Student: What surface does this minibinder cover on its target, a DUF2911 domain-containing protein from Bacteroidota?

The target sequence is MKTLQLLRHVAFGLATTFVASAAFAQATPATPATPAAPAQATKPSPAATATGKIGTTDVTVNYSSPGVKGRKIFGGLEPYGKVWRAGANEATTVEFSKAVTVEGKPLAAGKYGFFLIPTEKQWTVIFNKVSNQWGAFKYDEKQDALRVLVTPRKTATPTERLVYEVTPKGLVMRWENIELPVAIK

The 89-residue starting binder is SNEEENNAFFNLGKALISGDKKKIKKAAKEIASKIKDKKIAKEVLKTLKEPAKDIELKEKGYDGDEPDDFPKEELKEIVKFFEKHVKEL

Computed backbone of the complex, before any changes:
């Protein structure tokens, strides 16, 4: 029975009530461009935004940040082999002010729906042309602009709240004991 | 069009996450006003029922996808509203 509603994700994270916490979850690489804004604590999976520069390209990630909350995430709550909205509520979006190269493949400037297919080895990273999904019923792979394979790293210290970071080398997702570094130039 | 439908769902989802009953009702009425084809309206209704089902399964302790943060009672009201809309088409 399929309970996944990849394209049912709603609510753009524009309802940001500012929370003045600039806390960083852990020691970052030497030069993070701009740390993600802290997640809003009023919802189970608060809206969050990560920004930064890759070269001269501005990158913005909008997402909702679920917590682990004592659950098994990858291979459990988020099954292996199944497309995941890479967040909660609304699908995660990634916007590039200029064309980039993602894992060696070109991607035009624009705003994309960001999806992941977790596996025990390499994950599929997806940039979909429909950036404000909803869910408009369901994820449609025919609208993918790019798919790349990325090998995640395991982390000794778990990341309780899903977080994105834009670094000079690309985009990093951390949740549970997974760090997924997507190389972007 | 698919773009109009997608934008309408996006707006409903934003309203649902806000928890604002007036915004939710307004967004639902906007979708209903744009969706006059019975087949399309049935697809919309099916899409709205999935998060309600996910919340119900989570409340019973079943494993599954991370449920949306939608307010349960407002979502049920929207589902009933759309059931009526489909019936009237």
């Amino acid at each position: 029975m399929k309970t996944l509603q990849l394209l049912r994700h709603v609510a753009f994270g524009l309802a940001t009530t500012f929370v003045a916490s600039a806390a960083f979850a852990q020691a970052t690489p030497a030069t993070p461009a701009t740390p993600a804004a802290p997640a809003q604590a009023t919802k189970p999976s608060p809206a969050a935004t990560a920004t930064g520069k890759i070269g001269t390209t501005d990158v913005t990630v909008n997402y909702s940040s679920p917590g682990v909350k004592g659950r098994k995430i990858f291979g459990g709550l988020e099954p292996y082999g199944k497309v995941w909205r890479a967040g909660a509520n609304e699908a995660t979006t990634v916007e590039f002010s200029k064309a980039v190269t993602v894992e060696g493949k070109p991607l035009a400037a624009g705003k994309y729906g960001f999806f992941l297919i977790p596996t025990e080895k390499q994950w599929t990273v997806i940039f979909n042309k429909v950036s404000n999904q909803w869910g408009a019923f369901k994820y449609d792979e025919k609208q993918d602009a790019l798919r790349v394979l990325v090998t995640p790293r395991k982390t000794a210290t778990p990341t309780e709240r899903l977080v994105y970071e834009v670094t000079p080398k690309g985009l990093v997702m951390r949740w549970e004991n997974i760090e997924l570094p997507v190389a972007i130039k | 069009s698919n773009e109009e439908e997608n934008n309408a769902f996006f707006n409903l989802g934003k309203a649902l996450i806000s928890g604002d009953k007036k915004k939710i009702k307004k967004a639902a009425k906007e979708i209903a006003s744009k969706i006059k084809d019975k087949k399309i309206a049935k697809e919309v209704l099916k899409t709205l029922k999935e998060p309600a089902k996910d919340i119900e399964l989570k409340e019973k302790g079943y494993d599954g996808d991370e449920p949306d943060d939608f307010p349960k009672e407002e979502l049920k009201e929207i589902v009933k509203f759309f059931e009526k809309h489909v019936k009237e088409l």

Tutor: It covers a patch made mostly of loops, where aromatic side chains lie among charged and polar ones. All the structures and binding effects here come from computation rather than measurement.

Student: The starting binder is the current lead. What does A8I do in the first round?

Tutor: The modelled interaction stays about the same. The pose shifts, but neither alanine nor isoleucine at this spot in the binder's first helix keeps a contact with the target. The swap is set aside.

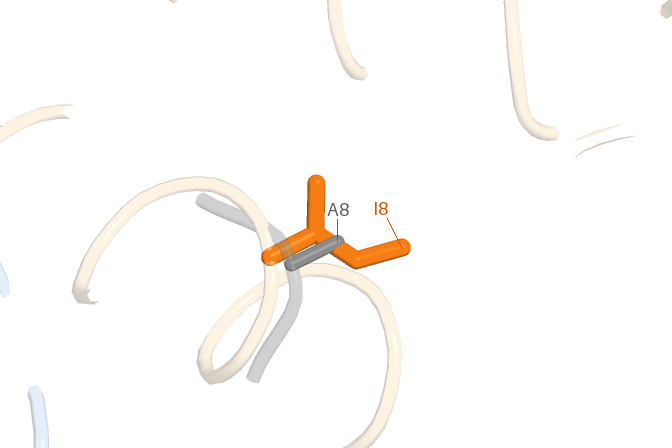
A8I is shown with the old side chain gray and the new one orange; target residues, blue in these close-ups, are too distant to appear here. Dashes in these pictures mark polar contacts in a single prediction; the text counts only contacts that most of the models share.

Student: And I17D, in the same helix?

Tutor: The predicted interaction gets much weaker. Binder Ile17 rests against target Asn89 and makes a backbone hydrogen bond to target Lys43. With aspartate, no reliable pose emerges, perhaps because a carboxylate is costly to shield from water here.

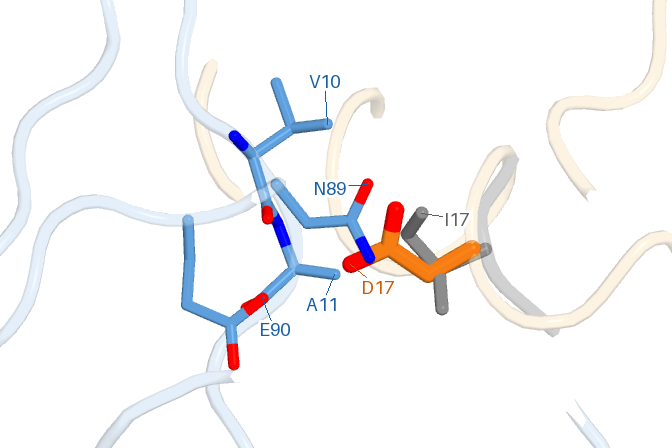
I17D is overlaid on the earlier pose, beside target Val10, Ala11, Asn89 and Glu90.

Student: What about E5H?

Tutor: Predicted binding is essentially unchanged, so the current lead stands. Glu5, in the binder's first helix, only grazes target Trp134, and histidine finds no lasting partner. The pose shifts and separates binder Lys58 from the like-charged target Arg71, without evident benefit.

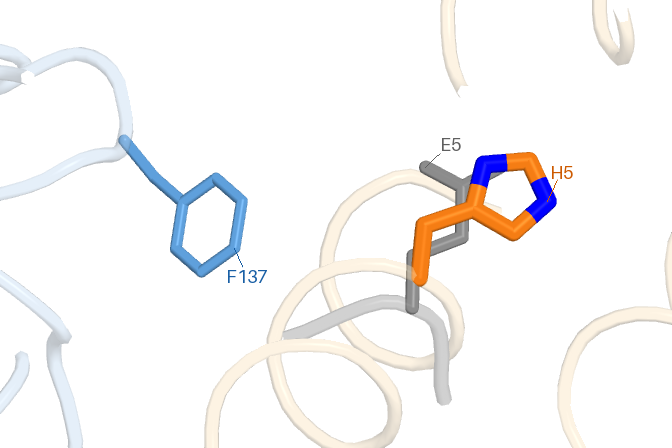
E5H appears with target Phe137.

Student: How do F10N and E66W fare together?

Tutor: They weaken the modelled interaction, and the pose becomes uncertain. Binder Phe10 normally lies against target Phe12, Asn132 and Trp134. The binder's loop residue Glu66 touches target Pro66 and Leu77, forms a salt bridge with Arg71 and makes a backbone hydrogen bond to Arg85. Losing either the ring or the charge could be responsible.

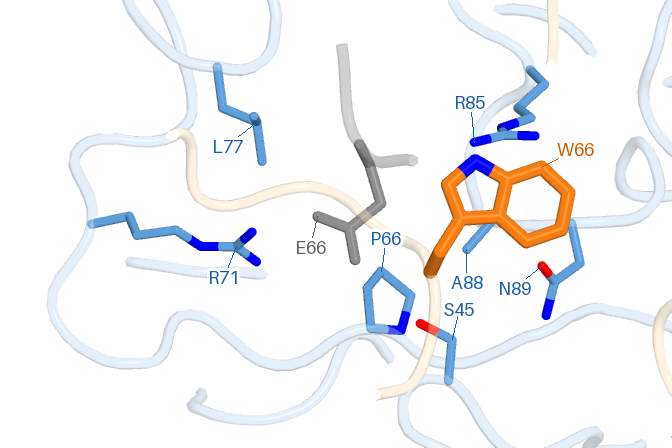
E66W is overlaid on the earlier pose, with target residues including Pro66, Arg71, Leu77 and Arg85.

Student: What happens with G64I?

Tutor: The computed interaction gets weaker. Gly64, in the binder's loop, just brushes target Leu77, and the isoleucine variant cannot be placed reliably. A side chain branched so near the backbone may hinder the loop's shape.

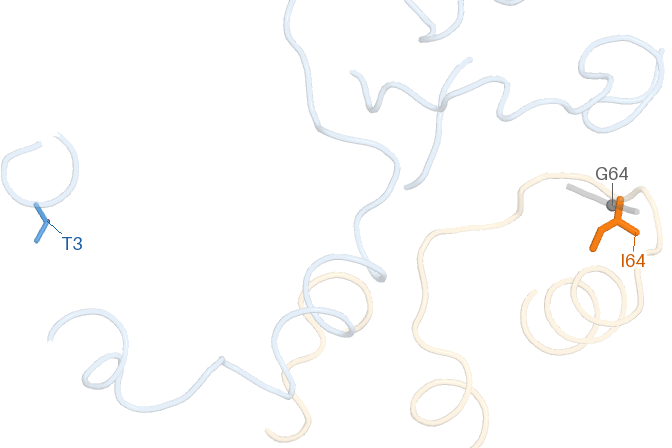
G64I appears with target Thr3.

Student: Suppose F10N is paired with F70D?

Tutor: The modelled interaction is weaker, with no dependable pose. The binder loses the Phe10 ring that meets target Trp134, while its loop residue Phe70 has no steady contact to lose. Suspicion falls on F10N, shared by both weakened pairs, but it is never tested alone.

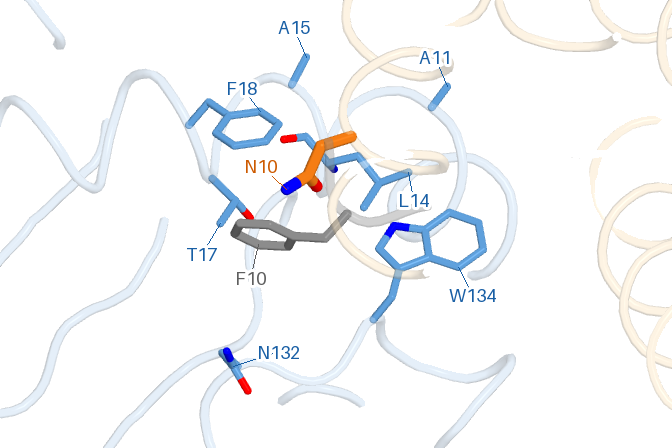
F10N is shown with target residues including Phe18, Asn132 and Trp134.

Student: And A8I with P51Q?

Tutor: Predicted strength holds about level, and neither swap is kept. The pose moves, but binder position 8 and position 51, in the third helix, lack steady target contacts before and after.

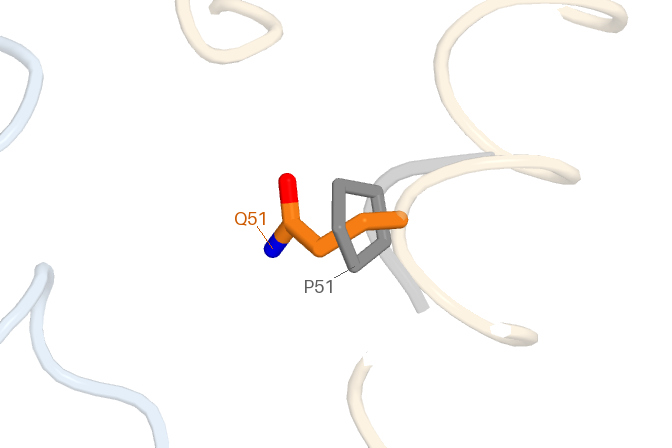
P51Q is shown with the old binder overlaid on the new pose and no target residue near enough to draw.

Student: What does E5V do?

Tutor: The modelled interaction gets stronger, making this the current lead. Where glutamate skims target Trp134, valine settles against target Lys138. In the shifted pose, binder Glu43 gains a salt bridge to that lysine, though binder Glu66 leaves target Leu77. A small hydrophobic group may suit the lysine's carbon chain better than glutamate or histidine does.

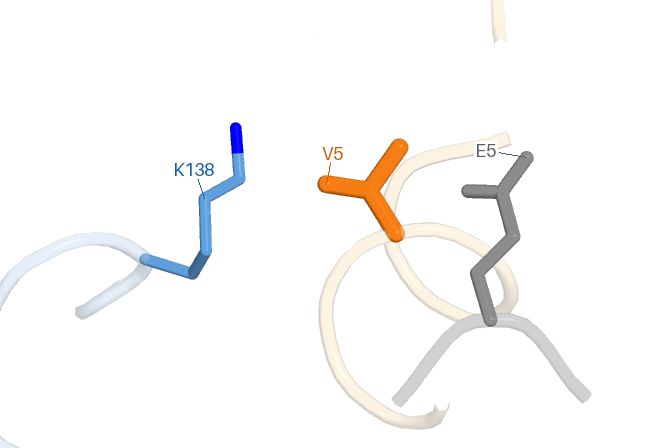
E5V is shown beside target Lys138, with the old binder overlaid on the new pose.

Student: How about Y62M in the loop?

Tutor: That weakens the predicted interaction. Neither residue holds a target contact. The pose shifts, and target Phe137 meets binder Thr47 instead of Glu50, but the contacts do not clearly explain the loss.

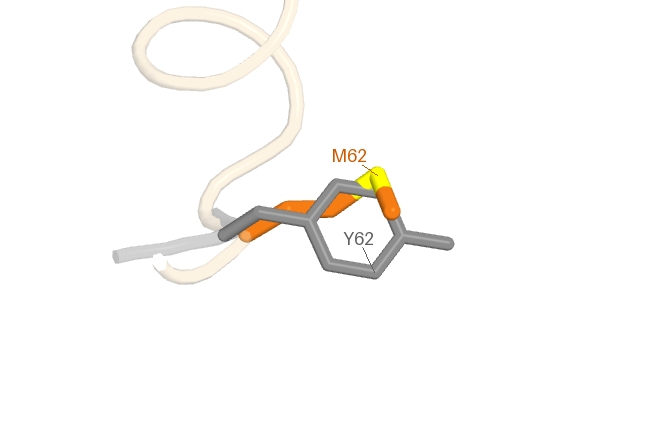
Y62M is shown with the old binder overlaid on the new pose and no target residue in drawing range.

Student: And G13K?

Tutor: Computed binding gets weaker. Gly13, in the binder's first helix, lies just within reach of target Trp134, and lysine leaves the pose unresolved. There may be too little room for a long, charged side chain.

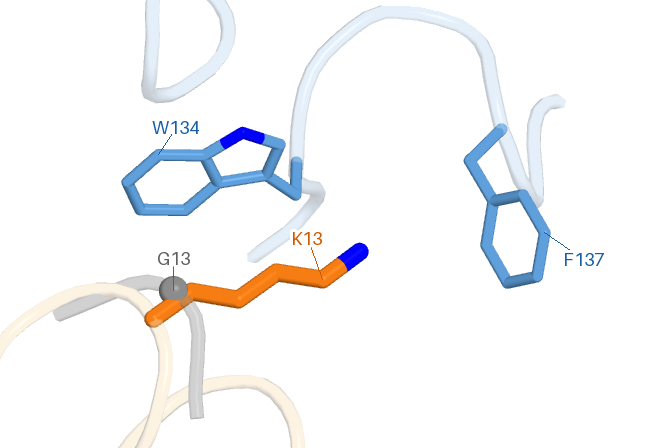
G13K appears with target Trp134 and Phe137.

Student: What comes of K23I with D63Q?

Tutor: The modelled interaction strengthens, and both swaps are carried forward. Neither binder position, 23 in the second helix or 63 in the loop, has a steady target contact before or after, and binder Asn7 loses a hydrogen bond to target Asn132. The contacts leave the gain unexplained, and this round cannot divide the credit.

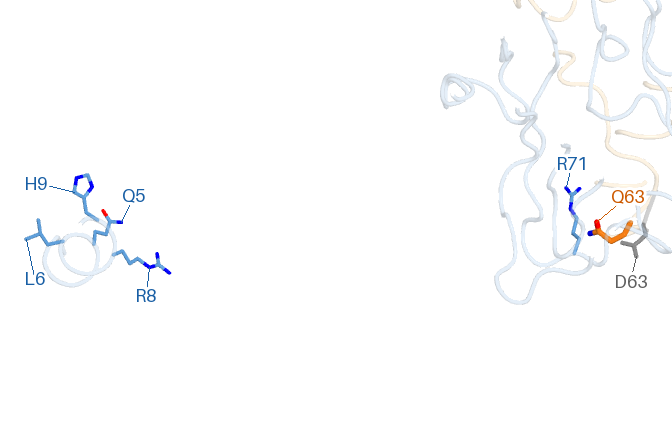
D63Q is shown with target Gln5, Leu6, Arg8, His9 and Arg71.

Student: What does A8I do on this background?

Tutor: Here the predicted interaction gets stronger, so Ile8 joins the current lead. It still has no regular partner on the target, leaving the cause unclear. A swap's effect can evidently depend on the surrounding sequence.

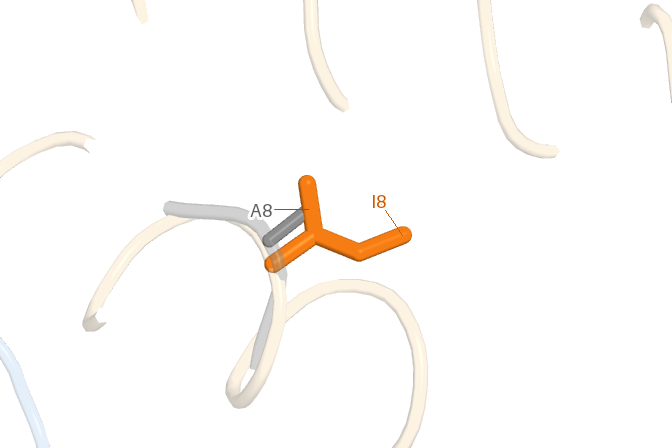
A8I is shown with no target residue close enough to draw.

Student: And S18T?

Tutor: Modelled binding strengthens, and the swap stays. Serine and threonine both sit in the binder's first helix, lightly touching target Lys43, while binder Asp68 loses its packing against target Trp134. Neither observation accounts for the improvement.

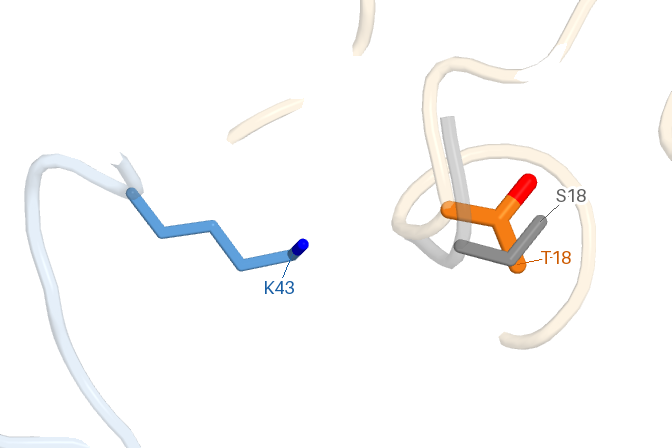
S18T appears beside target Lys43.

Student: What about D68E with D69K?

Tutor: The predicted interaction becomes far weaker, and no trustworthy pose remains. In the current lead's loop, Asp68 forms a salt bridge with target Arg85 and a hydrogen bond with Trp134. Binder Asp69 nestles against target Pro44 and Asn89, hydrogen bonding to Asn89 and the Ser45 backbone. Lengthening one side chain and reversing the other's charge probably disrupts this network, though their effects cannot be separated.

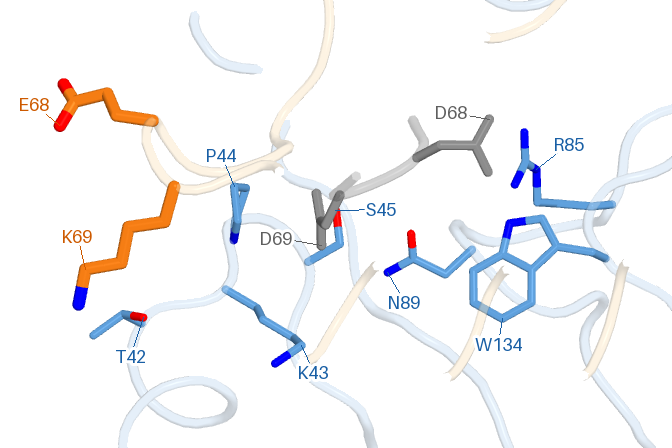
D68E and D69K are overlaid on the earlier pose, with target residues including Pro44, Ser45, Arg85, Asn89 and Trp134.

Student: How does a round with I17G and G64R go?

Tutor: The modelled interaction gets stronger, and both enter the current lead. Binder Gly17 keeps the backbone hydrogen bond to target Lys43 while giving up isoleucine's packing against Lys43, Asn89 and Trp134. Binder Arg64 grazes target Leu77 and Lys82, where glycine has no steady contact. Binder Gln63 now engages target Arg71 and Leu77, and binder Asp68 regains its packing against target Trp134. The loop may be seated better, but neither swap earns the credit alone.

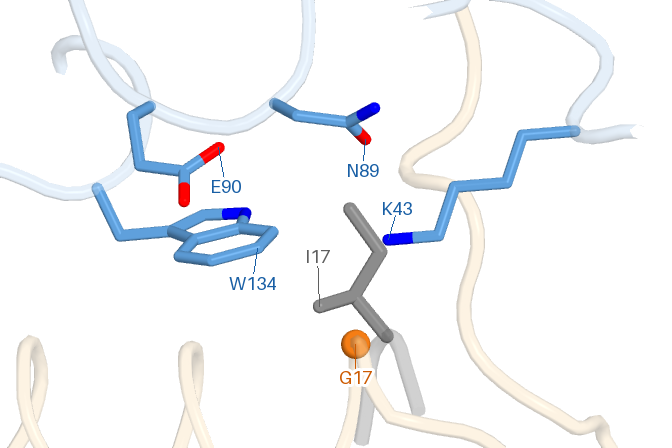
I17G is shown with target Lys43, Asn89, Glu90 and Trp134.

Student: And Q63D?

Tutor: Predicted binding gets weaker, so glutamine stays. Binder Gln63 hydrogen bonds to target Arg71 and leans on Leu77, whereas aspartate scarcely reaches Leu77. Binder Asp65 and Pro67 gain contacts, but the salt bridges from binder Asp65 to target Arg85 and binder Glu66 to target Arg71 disappear. An extra negative charge may unsettle this already acidic loop.

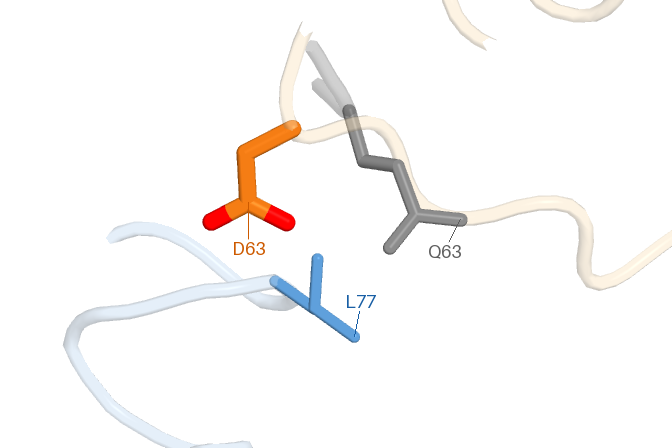
Q63D is shown beside target Leu77, with the old binder overlaid on the new pose.

Student: Which design comes out best overall?

Tutor: The one carrying E5V, A8I, I17G, S18T, K23I, D63Q and G64R. Its modelled interaction is far stronger than the starting binder's, and its interface is confidently predicted.

Its sequence is SNEEVNNIFFNLGKALGTGDKKIIKKAAKEIASKIKDKKIAKEVLKTLKEPAKDIELKEKGYQRDEPDDFPKEELKEIVKFFEKHVKEL

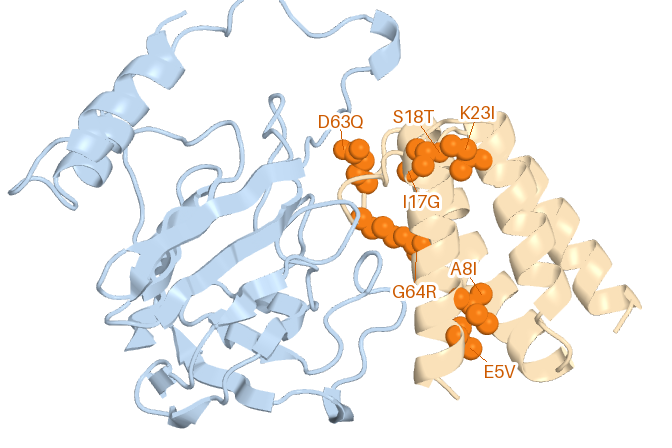
The whole final complex has the target in pale blue and the binder in pale orange, with side chains that differ from the start as orange spheres.

Student: So what does this target want from a binder?

Tutor: The predictions favor aromatic side chains at binder positions 9, 10 and 70 around target Trp134, with binder Phe9 also covering target Phe137. Target Lys138 suits a small hydrophobic residue at binder position 5 and an acid at 43. In the binder's loop, they favor neutral glutamine at 63, acids at 65, 66 and 68 facing target Arg71 and Arg85, and aspartate at 69 for target Ser45 and Asn89. Binder position 17 can bond to target Lys43 through its backbone alone.

On the binder, the predictions argue against aspartate at 17 or 63, lysine at 13, methionine at 62 and isoleucine at 64, although arginine is accommodated there. They also discourage disturbing Phe10, Glu66, Asp68, Asp69 and Phe70, though that evidence comes only from paired swaps.